Engineer: A tryptophan, with its broad aromatic ring, stands out on a helix of our target, the protein prenyltransferase alpha subunit from Mesangiospermae.

The target sequence is: MMRENTCTEEKAMDLLNQLEFILESDPLIDEVGFIHPSQFVTLSEEVDGSYTLSEHGNSNHEMFDVNALEQKNTKFWNRDHKLGISTQVLLPLFGAAKDSFGAAIRQYKTFTSLSGKPEGQDISCCSSPCVSLESEVMKHSRSLLLLSCDFGTAWNSRKLIVSRKQQLSLFINELLLSELVLSYSPKSEQAWTHRRWVIKMIAGKCSTLEDIIAKESELVEKIAEVYFQLRH

The starting minibinder, 81 residues long, is: MRISEKFKENFKLYIMFVLKQFASPESEEIRRILEEAVAKGEAEDIQSALDDIAKKFTSENSQMAALLLKNLLRRAVKRAQ

Computed backbone of the complex, before any changes:
């Protein structure tokens, strides 16, 4: 009973860890797809004329490491800066991301409450414990937003951290994240609202209007092309 | 320049996404003006409508939407040539 629930939670956390490892290993991911499990087998096959060990039909699950490794890869696919996520794992993955984000934001808020007056204080220190808690919030909110684009608390937590740090590189990361989410969820009101806020913050700092117009034109064209392909 | 049906479909999508990003109280009227211009079937009518919008609607979001759609129109016309 309790062991069964713990086992289920550990499996969901393993899925989240795999997703987050991919996201950290390839920061240039520019497309996310949600793929039926049967299509993963097609994507992972090699065409080298080998008799493919899949002919052995070893469903007995023993020590056949090759098949076990291939089955582990049937949940995520990452190549050429594209990320594929099996539709089979979306619910447990979402649950793990939501729980991890919830824990991270609670710890962050508790720490910032205990360490000072965040509302009226000019926090210039950015000590090591604060950076670690911020990193956890940013990591898990990213995973959650890829799976649930209108999770407003996650967008707002990112806005809080990014606006406190005021670093251009962090604003650029928010542009990239919102661009990725909007590429497959272009009707997300929360993602567009967050992106508009980021553009406003950048426009007042270092970017020229021409650069902003160019980036937004490319995003709009990409989204429109996806919509056109889905209808034809 | 006469615009194709594909051009019209794409440009209507551009209007929808841009006005969602740069929403203002004026967005519904702007959308209506632009869709009417697209329906006329000439790229020059769309350009004229965008110039009129930039002159008539002075909010920051309306100005940004007009600039972005002008750039999207220029890029789309270039591809069609």
């Amino acid at each position: 009973m309790m062991r069964e629930n713990t086992c289920t939670e550990e499996k969901a956390m393993d899925l989240l860890n795999q997703l987050e490892f991919i996201l950290e290993s390839d920061p240039l991911i520019d497309e996310v797809g949600f793929i039926h499990p049967s299509q993963f087998v097609t994507l992972s096959e090699e065409v080298d004329g080998s008799y493919t060990l899949s002919e052995h039909g070893n469903s007995n699950h023993e020590m056949f490491d090759v098949n076990a490794l291939e089955q582990k890869n049937t949940k995520f696919w990452n190549r050429d800066h594209k990320l594929g996520i099996s539709t089979q794992v979306l619910l447990p993955l979402f649950g793990a991301a939501k729980d991890s984000f919830g824990a991270a934001i609670r710890q962050y808020k508790t720490f910032t409450s205990l360490s000072g007056k965040p509302e009226g204080q000019d926090i210039s220190c950015c000590s090591s414990p604060c950076v670690s808690l911020e990193s956890e919030v940013m990591k898990h909110s990213r995973s959650l937003l890829l799976l649930s684009c209108d999770f407003g608390t996650a967008w707002n937590s990112r806005k809080l951290i990014v606006s406190r740090k005021q670093q251009l590189s962090l604003f650029i990361n928010e542009l990239l994240l919102s661009e990725l989410v909007l590429s497959y969820s272009p009707k997300s009101e929360q993602a567009w609202t967050h992106r508009r806020w980021v553009i406003k913050m950048i426009a007042g700092k270092c970017s020229t209007l021409e650069d902003i117009i160019a980036k937004e034109s490319e995003l709009v064209e990409k989204i429109a092309e996806v919509y056109f392909q889905l209808r034809h | 320049m006469r615009i194709s049906e594909k051009f019209k479909e794409n440009f209507k999508l551009y209007i929808m996404f841009v006005l969602k990003q740069f929403a203002s109280p004026e967005s519904e009227e702007i959308r209506r003006i632009l869709e009417e211009a697209v329906a006329k079937g000439e790229a020059e009518d769309i350009q004229s409508a965008l110039d009129d919008i930039a002159k008539k609607f002075t909010s920051e979001n309306s100005q940004m939407a007009a600039l972005l759609l002008k750039n999207l129109l220029r890029r789309a016309v270039k591809r069609a040539q």

Analyst: That is the target's Trp192. Every structure here, and whether each edit strengthens or weakens binding, is a computed prediction that no measurement has confirmed.

Engineer: The starting design is our running best. What does N10A+R75K do, in binder helices 1 and 4?

Analyst: Predicted affinity is lower. The edits remove an amide and swap one positive side chain for another, but neither design has a reliable placement on the target, so contacts offer no explanation.

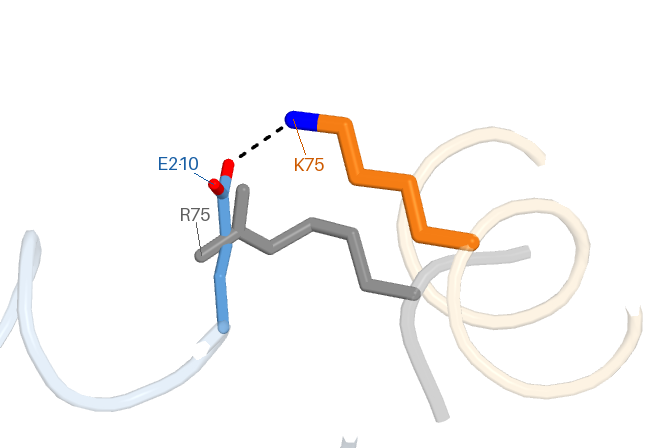
R75K is shown with the old binder laid onto the new pose, the old side chain gray, the new one orange and target Glu210 blue. The close-ups each come from a single predicted structure, whose polar contacts are dashed; the text counts only contacts that most of the models share.

Engineer: And L72D, in helix 4?

Analyst: It is computed to be unfavorable. Replacing a hydrophobic side chain with a charge may cost packing, though the binding geometry remains uncertain.

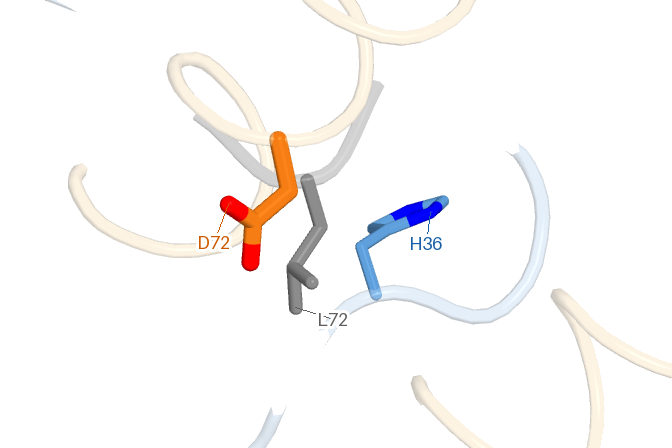
L72D appears with target His36, the old binder overlaid on the new pose.

Engineer: What about F17R+R75A?

Analyst: This mutant has lower predicted affinity. Helix 1 trades a ring for a positive charge while helix 4 loses one. Without a dependable pose, I can't say why that hurts.

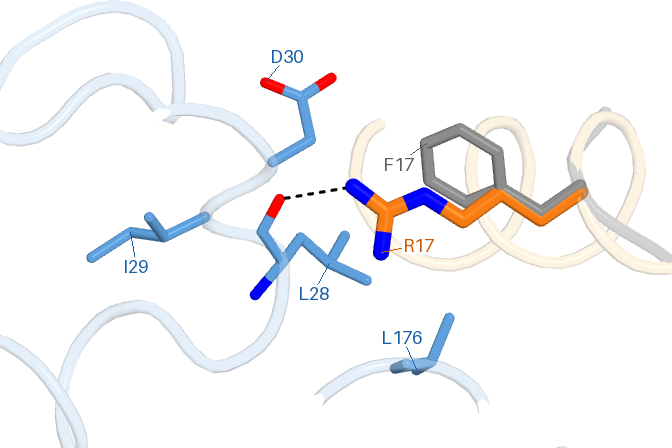
F17R appears with target Leu28, Ile29, Asp30 and Leu176, the old binder overlaid on the new pose.

Engineer: M64Q+N71Y, both in helix 4?

Analyst: The pair is computed to be unfavorable. One position becomes more polar and the other bulkier, but their partners on the target are unresolved.

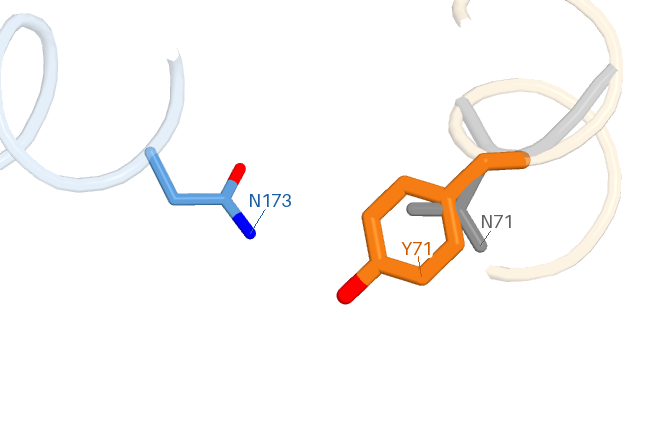
N71Y appears with target Asn173, the old binder overlaid on the new pose.

Engineer: How does L13I fare in helix 1?

Analyst: Predicted affinity is about the same, and the edit isn't kept. Isoleucine preserves the size and hydrophobicity while moving the branch toward the backbone. Placement stays uncertain.

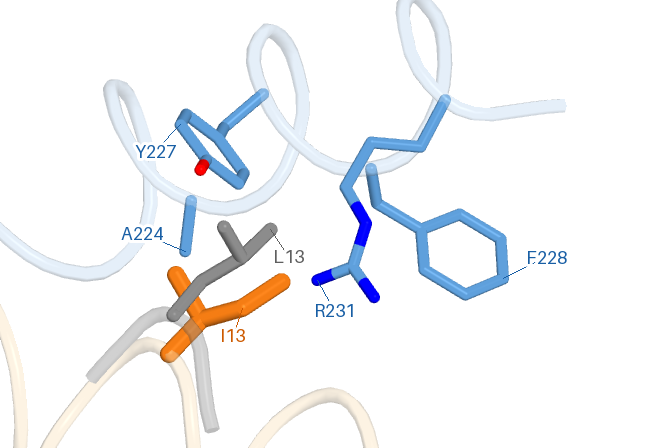
L13I is shown with target Ala224, Tyr227, Phe228 and Arg231.

Engineer: What happens with F17L+L72H?

Analyst: Predicted affinity is lower. Binder position 17 loses its ring and position 72 becomes more polar, with no trustworthy contacts to interpret.

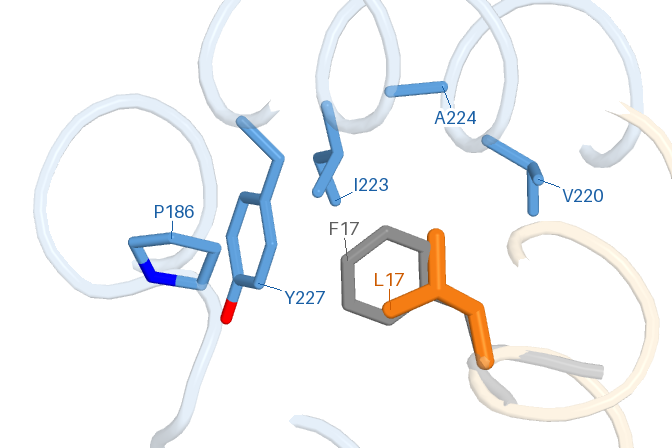
F17L is shown with target Pro186, Val220, Ile223, Ala224 and Tyr227.

Engineer: And L67F+L72P?

Analyst: That is computed to be unfavorable. Proline may disrupt the backbone hydrogen bonding of helix 4, although the bulkier Phe67 in that helix could also contribute. The pose is unsettled.

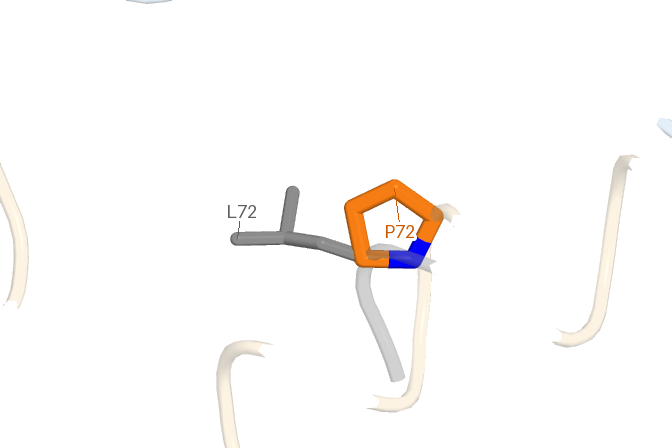
L72P appears with the old binder overlaid on the new pose and no target residue close enough to draw.

Engineer: What of K20R+L72I?

Analyst: Predicted affinity comes out lower, so the start remains the running best. Position 20 in helix 1 stays positive and position 72 stays hydrophobic, and no reliable contacts account for the loss.

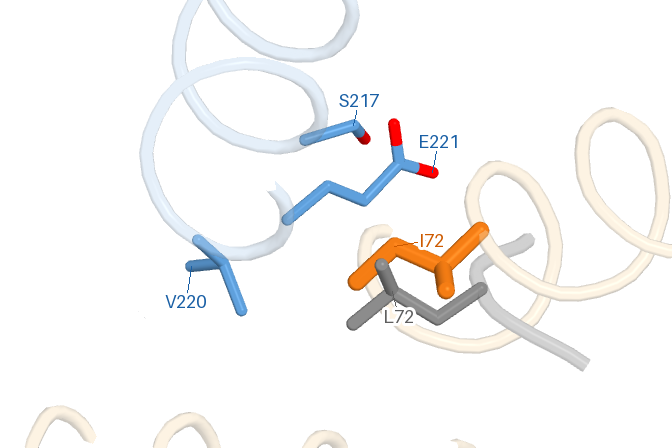
L72I is shown with target Ser217, Val220 and Glu221.

Engineer: How about F17L+N61D?

Analyst: It is computed to be favorable and becomes the running best. The binder now has a credible pose, with its Leu17 against target Val220, Ile223 and Ala224, a nonpolar patch suited to leucine. Its Asp61, in helix 4, just grazes target Arg196, where a negative charge may help. This mutant doesn't separate the two edits.

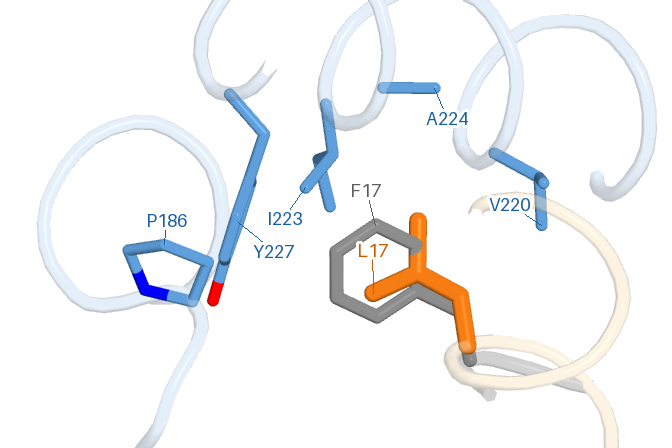
F17L is drawn with target Pro186, Val220, Ile223, Ala224 and Tyr227.

Engineer: From there, what does E9Q+L17D do?

Analyst: Predicted affinity is far lower, and the pose becomes uncertain. Binder Glu9, in helix 1, loses its charge; in the running best it rests against target Phe228 and His232 and hydrogen-bonds to the histidine. Aspartate at 17 brings a carboxylate to the nonpolar patch, which is plausibly costly, though either edit could matter.

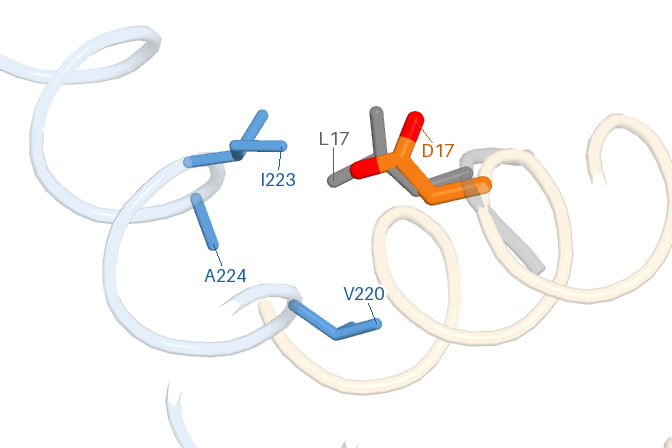
L17D is shown with target Val220, Ile223 and Ala224.

Engineer: And F22Q+R75Y?

Analyst: This mutant is computed to be strongly unfavorable, with no dependable placement. In the running best, the binder's loop residue Phe22 lies against target Arg196, and its Arg75 forms a salt bridge with target Glu221. Losing the ring, the charge or both may explain the drop.

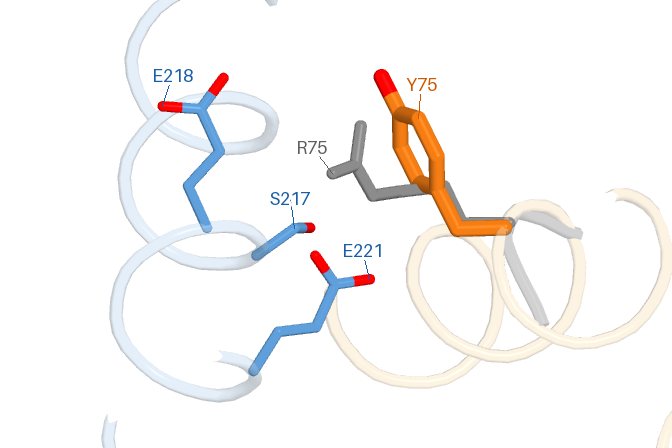
R75Y appears with target Ser217, Glu218 and Glu221, the mutant overlaid on the earlier pose.

Engineer: What about L13V+L17F?

Analyst: Predicted affinity is far higher, and both edits carry forward. Binder Val13 keeps leucine's partners, target Ala224, Tyr227 and Phe228. The restored Phe17 still meets target Ile223 but exchanges Val220 and Ala224 for Pro186, Trp192 and Tyr227. Its ring may suit those aromatic neighbors, and the smaller valine may let the helix settle, but neither edit earns the credit alone.

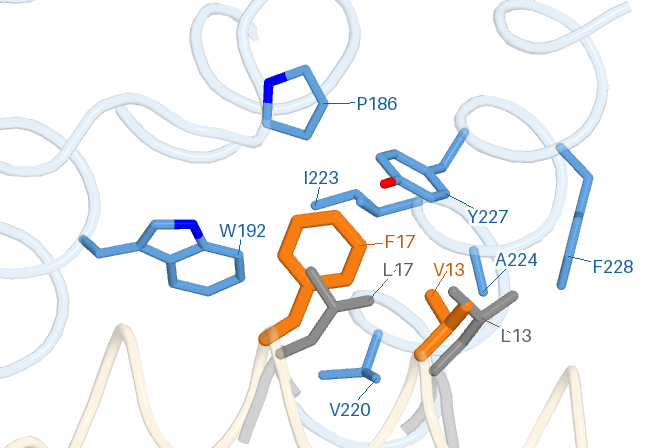
L13V+L17F is shown with target Pro186, Trp192, Val220, Ile223, Ala224, Tyr227 and Phe228.

Engineer: How does E9T+F22K compare?

Analyst: It is computed to be highly unfavorable. Binder Thr9 still touches target Phe228, but position 22 gives up its packing against target Arg196 for a glancing contact with Glu189. Binder Gln21 also loses its hydrogen bond to target Glu216. The arginine may repel lysine and shift the loop, though E9T could share the blame.

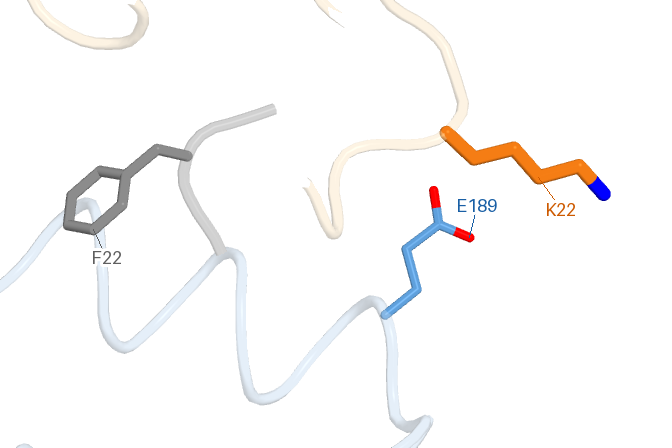
F22K appears with target Glu189, the old binder overlaid on the new pose.

Engineer: And K20M?

Analyst: Predicted affinity is much higher, making this the running best. Like lysine, methionine lies against target Lys187 and Trp192. It probably relieves repulsion from that lysine while offering the tryptophan a flexible, nonpolar surface. Elsewhere, binder Phe17 gains contact with target Ala224, and the backbone of binder Ala23 gains a hydrogen bond to target Arg196.

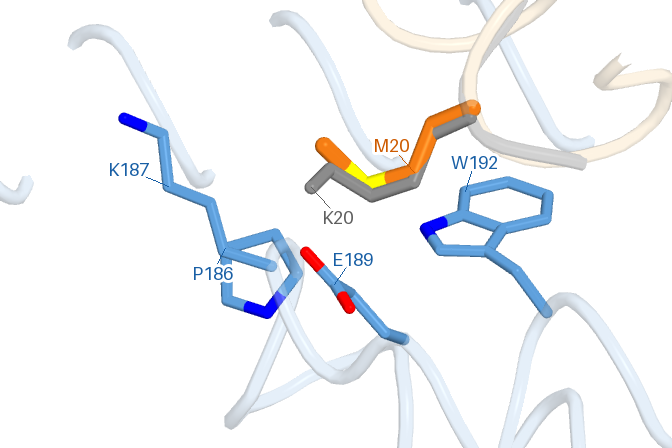
K20M is shown with target Pro186, Lys187, Glu189 and Trp192.

Engineer: What does R79Y do in helix 4?

Analyst: Predicted affinity is essentially unchanged, so the binder keeps Arg79. Its salt bridge to target Glu221 becomes a hydrogen bond in the mutant, suggesting that either polar interaction serves here.

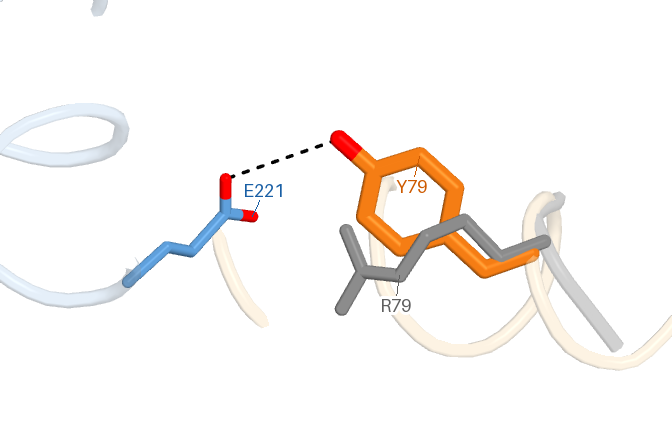
R79Y is shown with target Glu221.

Engineer: And F17I+L72Y?

Analyst: The pair is computed to be strongly unfavorable, and the pose is no longer reliable. Isoleucine removes the ring nestled among target Pro186, Trp192, Ile223, Ala224 and Tyr227. Tyrosine may be too large where binder Leu72 fits against target Ser217, Val220 and Glu221. Either could be responsible.

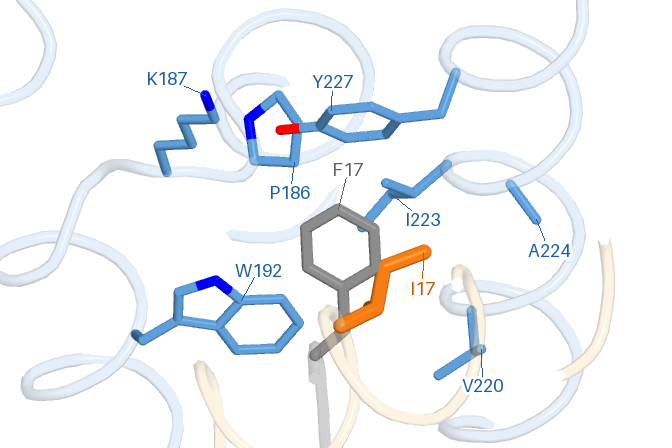
F17I is shown with target Pro186, Lys187, Trp192, Val220, Ile223, Ala224 and Tyr227.

Engineer: Which design is best overall?

Analyst: The one carrying L13V+K20M+N61D, with far higher predicted affinity than the start and a confidently modelled interface.

Its sequence is: MRISEKFKENFKVYIMFVLMQFASPESEEIRRILEEAVAKGEAEDIQSALDDIAKKFTSEDSQMAALLLKNLLRRAVKRAQ

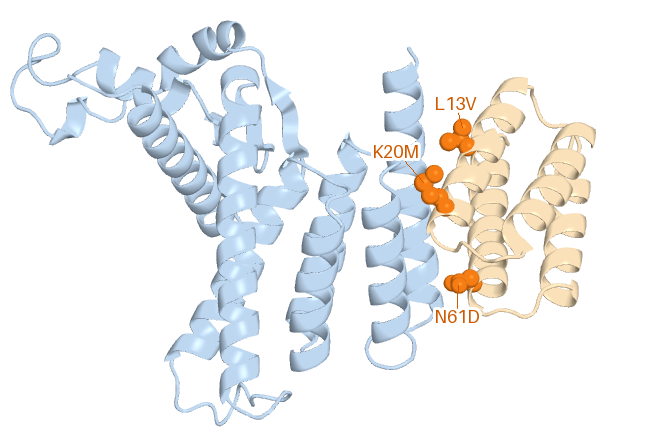
The final complex has the target in pale blue and the binder in pale orange, with L13V+K20M+N61D as orange spheres.

Engineer: So what does this target want from a binder?

Analyst: The predictions favor a largely hydrophobic face on binder helix 1: valine at 13 against target Ala224, Tyr227 and Phe228, an aromatic ring at 17 reaching Trp192 and Tyr227, and uncharged methionine at 20 beside Lys187 and Trp192. Next along the binder, Gln21 hydrogen-bonds to target Glu216, while the Phe22 ring and Ala23 backbone engage target Arg196.

On helix 4, they favor leucine at 72 against target Ser217, Val220 and Glu221, with complementary charges on either side. In the final model, binder Asp61 forms salt bridges with target Arg196 and Lys200, and binder Arg75 and Arg79 pair with target Glu221, though tyrosine does about as well at 79.

They disfavor lysine at binder position 20 and aspartate at 72. They also argue against a charge at 17, other replacements for Leu72, and giving up Phe22 or Arg75, although those cautions rest on paired edits.